The target was holo-[acyl-carrier-protein] synthase from Actinomycetota.

Target sequence: MNIRTGIDAVDLPRFRLALQRTPQMSRRLFTDDEVQSVAGRPESLAARFCVKEATMKLLGVGLGAVRFQEIETLRLASGAPVLRLSGTAARLARDCGCVEFALSLTHTKLLAIAHVVALIEG

Starting nanobody (VHH), numbered sequentially along the chain: QVQLVESGGGLVQPGGSLRLSCAASGFTVSSNLMTWVRQAPGKGPEWIAVIYVSGNIDRTDSTKGRFTISRDNAKNTLYLQMTSLKPEDTALYYCAKVDIATQEIAYRGPGTQVTVSS

All structures and effects on binding described here were computed, and none was measured.

The first variant, V53->I + I100->M, scored far below the starting nanobody, which served as the initial reference. In that design, binder V53 in CDR2 lay against target V99 and L119 and made a backbone hydrogen bond to target E100. Binder I100 in CDR3 rested on target V99, E100 and F101. Both replacements were hydrophobic like the originals, yet the variant could not be placed reliably on the target. This patch may be sensitive to side-chain size and shape, although the two effects could not be separated.

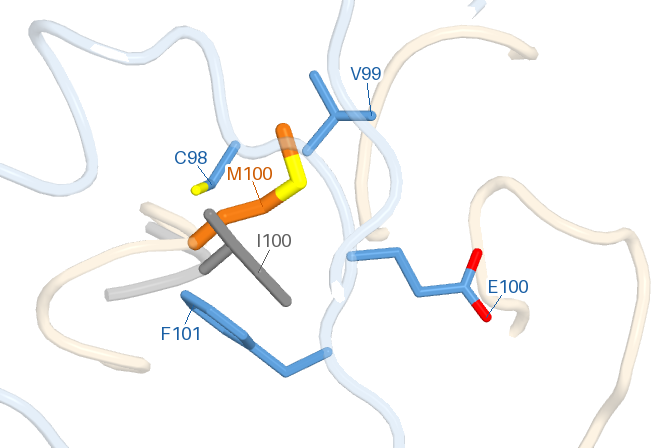
Binder I100->M overlaid on the earlier design's pose, with the old side chain in gray, the new one in orange and target C98, V99, E100 and F101 in blue. The close-ups each come from a single predicted structure, whose polar contacts are dashed; the text follows the consensus of the predictions, so the two can differ.

With A101->F in CDR3, predicted affinity rose, and this variant became the reference. The alanine had touched target L85 and A90 and shared a main-chain hydrogen bond with L85. The phenylalanine kept both interactions with L85 and, in place of A90, reached target A93, R94, C98 and the target's own F101. The ring probably filled a largely nonpolar space between helix and strands that a methyl group had left open.

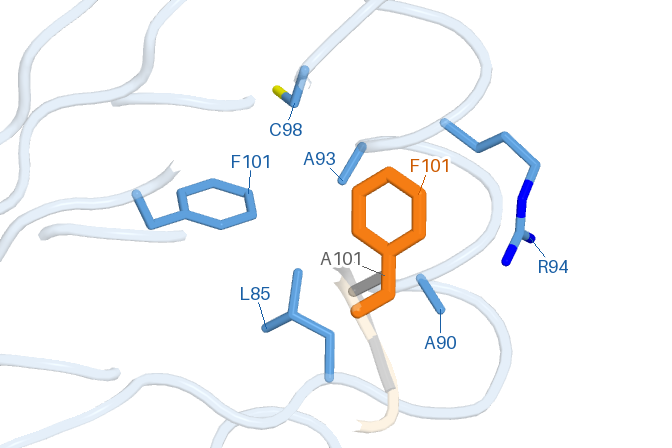
Binder A101->F among target L85, A90, A93, R94, C98 and F101.

Y52->S + F101->V was predicted to bind worse and was not kept. In CDR2, the serine retained the tyrosine's contact with target E100 and added a hydrogen bond to it. The valine at binder position 101 held on to target L85 and R94 and touched A90, but no longer reached A93, C98 or target F101. Binder I100 picked up the latter two contacts. Losing the ring from that space was a plausible cost, though the smaller residue at 52 may also have contributed.

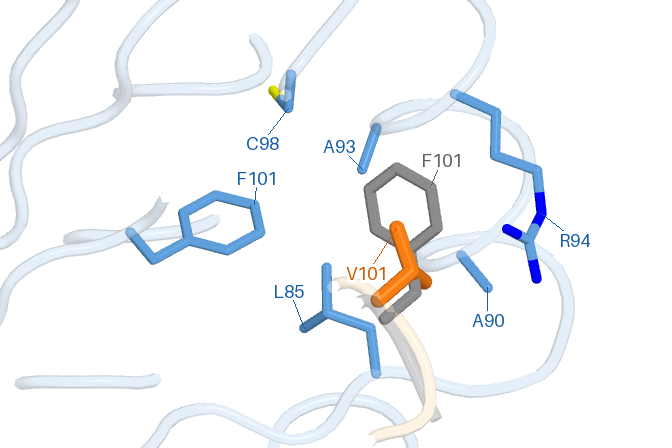
Binder F101->V with target L85, A90, A93, R94, C98 and F101.

Predicted affinity fell sharply for S54->L + T102->L, leaving the reference unchanged. Binder S54 in CDR2 had hydrogen-bonded to target E100 through both backbone and side chain, while T102 in CDR3 had only grazed target R84 and L85. The variant gave no trustworthy binding geometry. Leucine has no hydroxyl to offer a carboxylate, which made position 54 a reasonable suspect without clearing position 102.

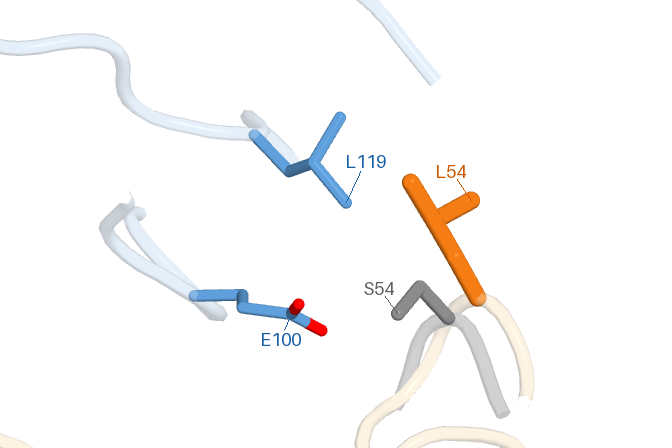
Binder S54->L beside target E100 and L119.

Y52->D + I100->P scored far below the reference and was dropped. Binder Y52 had leaned on target E100 and binder I100 on target V99, but the new complex was too uncertain for contacts to be assigned. An aspartate near E100 would be expected to repel it, and proline restricts the backbone right beside the residue bonded to target L85. Either effect could have accounted for the result.

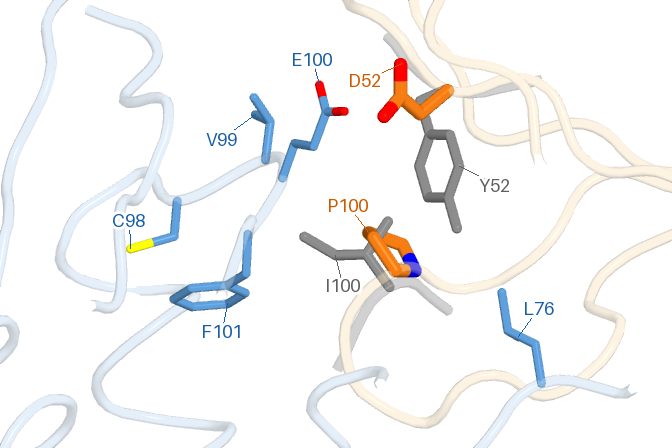
Binder Y52->D + I100->P with target L76, C98, V99, E100 and F101.

The CDR2 pair S54->R + N56->Y was predicted to bind much worse, so the reference stood. Both original residues faced target E100, with S54 hydrogen-bonded to it and N56 just within reach. Although arginine can pair with glutamate, no dependable pose emerged. A complementary charge may be of little use where a short side chain sets the geometry, though the added bulk at 56 could also have interfered.

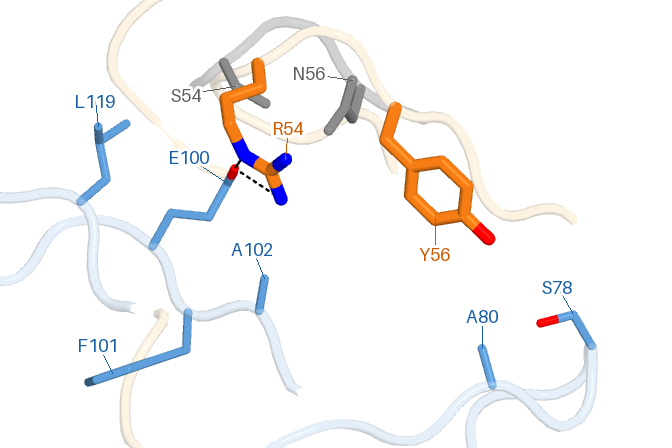
Binder S54->R + N56->Y with target S78, A80, E100, F101, A102 and L119.

S54->Y + D99->G brought a large fall in predicted affinity and was set aside. It removed the serine hydroxyl that bonded to target E100, along with the CDR3 aspartate that formed a salt bridge with target R94. Glycine may also have loosened the loop. With two polar interactions removed together and the variant's placement uncertain, neither mutation could be blamed alone.

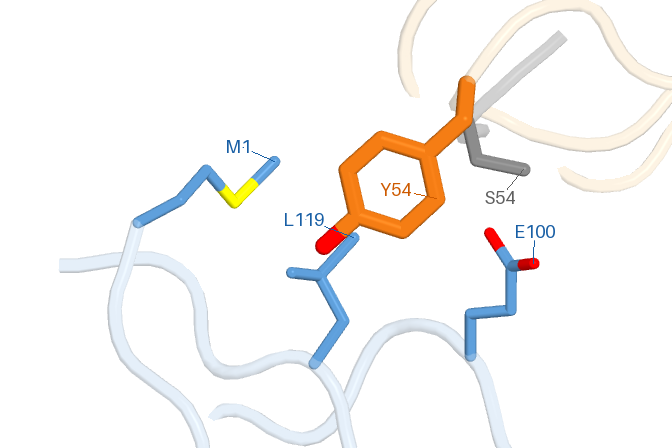
Binder S54->Y overlaid on the earlier design's pose, near target M1, E100 and L119.

S54->R + F101->W scored far below the reference, and neither mutation was carried forward. The prediction did not settle on a credible complex. Tryptophan might have been too large for the space that phenylalanine occupied between target L85 and the helix bearing A93 and R94. However, the variant also gave up the serine's side-chain bond to target E100, so it said little about tryptophan itself.

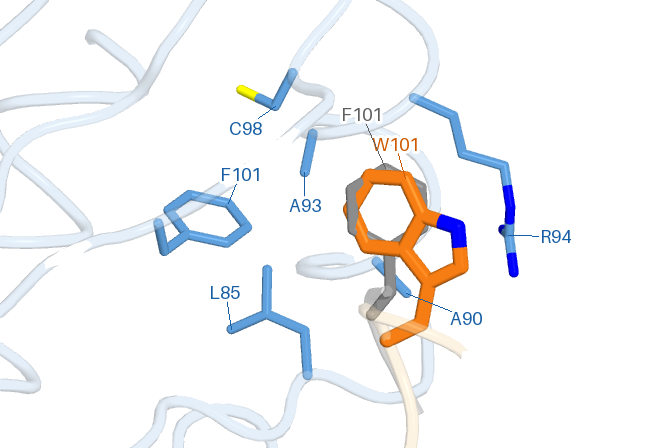
Binder F101->W amid target L85, A90, A93, R94, C98 and F101.

The CDR3 pair I100->V + Q103->Y was predicted to bind better and became the reference, with A101->F retained. Valine preserved the isoleucine's contact with target V99 using a smaller branched side chain. At binder position 103, the glutamine's hydrogen bond to the backbone of target L83 gave way to tyrosine packing against target L76 and V82. Covering these nonpolar strand residues with a ring was a likely source of the gain, but neither mutation was tested alone.

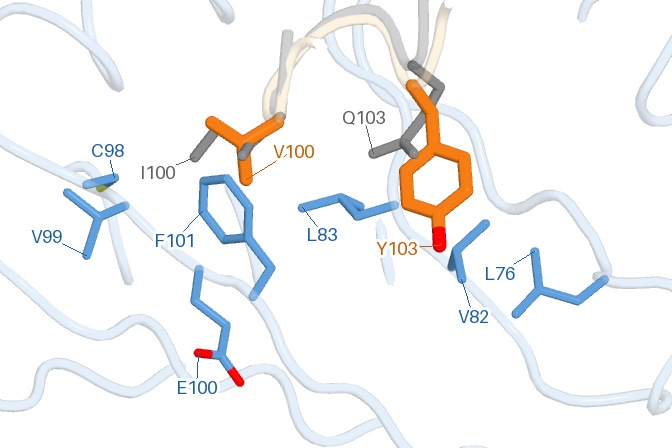
Binder I100->V + Q103->Y with target L76, V82, L83, C98, V99, E100 and F101.

On its own, V53->I lowered predicted affinity, and valine stayed. Isoleucine made the same contact with target V99 and the same backbone hydrogen bond to target E100, so the contacts did not explain the loss. The extra carbon may simply have fitted less comfortably.

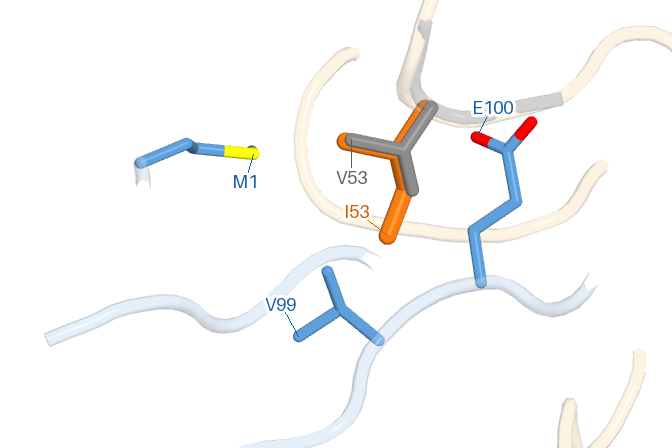
Binder V53->I next to target M1, V99 and E100.

Y52->F + Y103->F scored above the reference and replaced it. Each mutation removed a hydroxyl and left the aromatic ring in place. Binder F52 still lay against target E100, and F103 still covered target L76 and V82. Since the partners were unchanged, the contacts gave no clear reason for the gain. One possibility was that a hydroxyl had been partly shielded from water without a hydrogen bond in return.

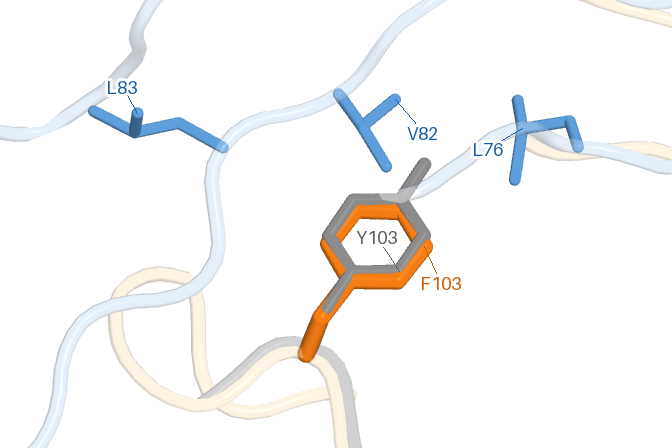
Binder Y103->F with target L76, V82 and L83.

The single reversion F103->Y left predicted affinity about level, and the reference kept its phenylalanine. The tyrosine touched target V82 but not L76, while elsewhere binder D99 regained its salt bridge with target R94. Either ring therefore seemed acceptable at 103. By inference, the preceding gain owed more to Y52->F than to Y103->F.

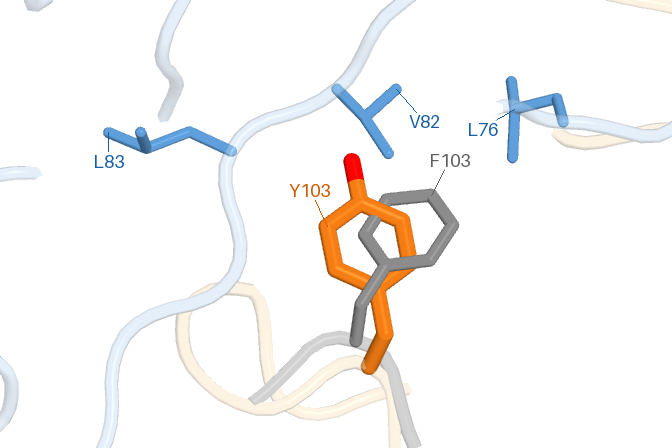
Binder F103->Y with target L76, V82 and L83.

For F52->M + V53->I, predicted binding was much worse, and the variant was discarded. Methionine still met target E100, and isoleucine still met target V99, with a backbone hydrogen bond to E100 that V53 lacked in this reference. The contacts thus offered no explanation. Because V53->I alone had cost less on an earlier reference, exchanging a flat, rigid ring for a flexible chain at 52 probably added to the penalty.

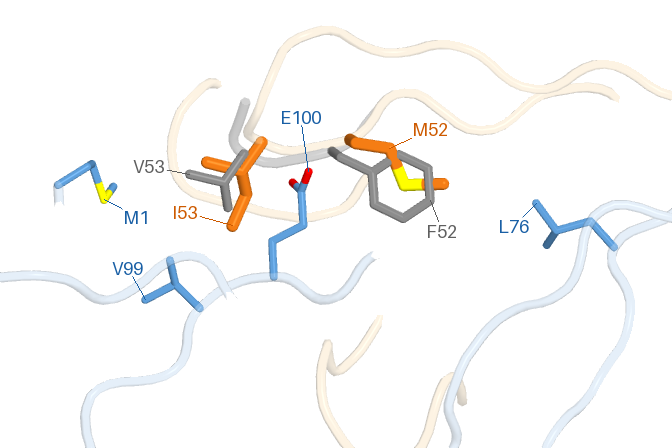
Binder F52->M + V53->I near target M1, L76, V99 and E100.

S54->K + F103->N scored far below the reference and was not adopted. Lysine took away the small hydroxyl group bonded to target E100, and asparagine put a short polar side chain where a ring had covered target L76 and V82. No reliable arrangement of the two proteins was found, possibly because the CDR2 and CDR3 contacts were disturbed at once.

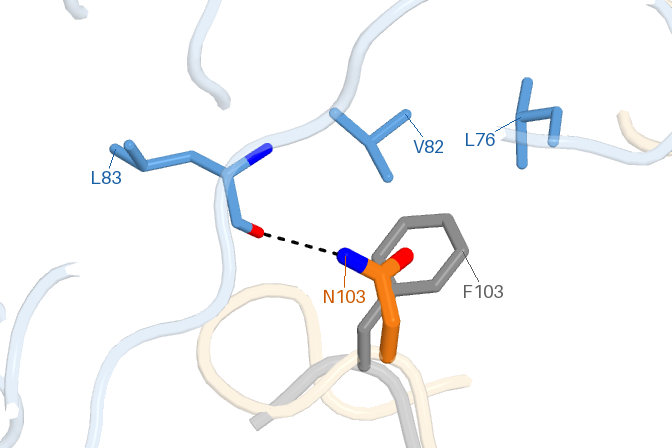
Binder F103->N beside target L76, V82 and L83.

Predicted affinity fell with F52->Y + N56->S, so the reference held. Tyrosine kept the ring's contact with target E100, but the serine lost the asparagine's slight touch on that residue and found no stable partner. The hydrogen bond from binder D58 to target S78 also disappeared. The result agreed with a preference for phenylalanine at 52, although the shorter side chain at 56 could have shared responsibility.

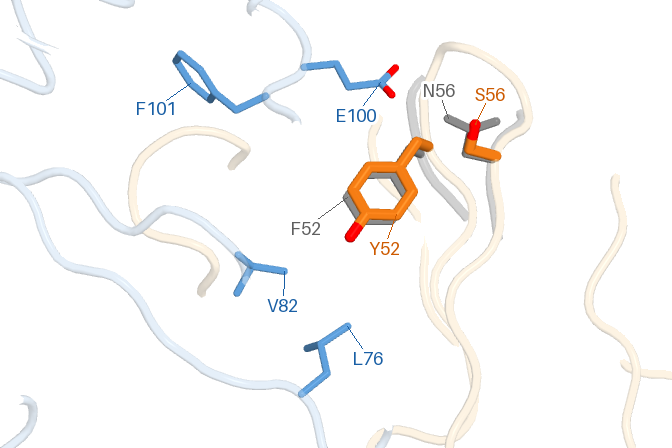
Binder F52->Y + N56->S with target L76, V82, E100 and F101.

D58->W + V100->F was predicted to bind far worse and was rejected. Binder D58 in CDR2 had rested against target L76 and hydrogen-bonded to target S78, while binder V100 had sat against target V99. The variant's position on the target was left in doubt. Large rings may have crowded either site, and tryptophan could not have accepted a hydrogen bond as the aspartate did.

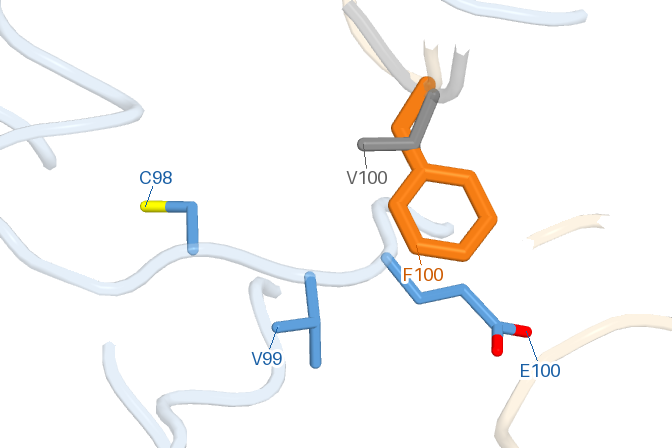
Binder V100->F beside target C98, V99 and E100.

The best design overall was the reference carrying Y52->F + I100->V + A101->F + Q103->F. It scored far above the starting nanobody, and its interface was predicted with confidence.

Final sequence: QVQLVESGGGLVQPGGSLRLSCAASGFTVSSNLMTWVRQAPGKGPEWIAVIFVSGNIDRTDSTKGRFTISRDNAKNTLYLQMTSLKPEDTALYYCAKVDVFTFEIAYRGPGTQVTVSS

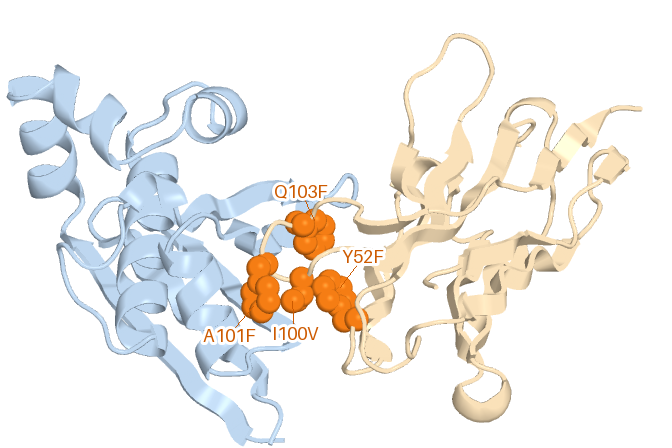
The whole final complex, with the target in pale blue, the binder in pale orange and the side chains that differ from the start as orange spheres.

Against this target, the predictions favored aromatic rings at selected binder positions, with compact residues beside them. The clearest case was phenylalanine at 101, which kept a main-chain hydrogen bond to target L85 and reached target A93, R94, C98 and F101. Position 103 suited either phenylalanine or tyrosine at the nonpolar patch of target L76 and V82. Position 52 appeared to prefer phenylalanine against target E100, although that mutation was never isolated. Valines at 53 and 100 suited the surface around target V99. The modelled polar contacts also ran from binder S54 to target E100, from D58 to target S78, and from T102, by a backbone hydrogen bond, to target R84.

The predictions disfavored even the small enlargement from valine to isoleucine at binder position 53. Every variant with a larger residue at 54 scored far lower, including those with a positive charge, as did those with methionine, proline or phenylalanine at 100. Variants that removed a ring from 52, 101 or 103, or put tryptophan at 58, also scored lower. Apart from V53->I, these warnings came from paired mutations, so they were firmest where the pattern recurred, above all for keeping a small hydrogen-bonding serine at 54 beside target E100.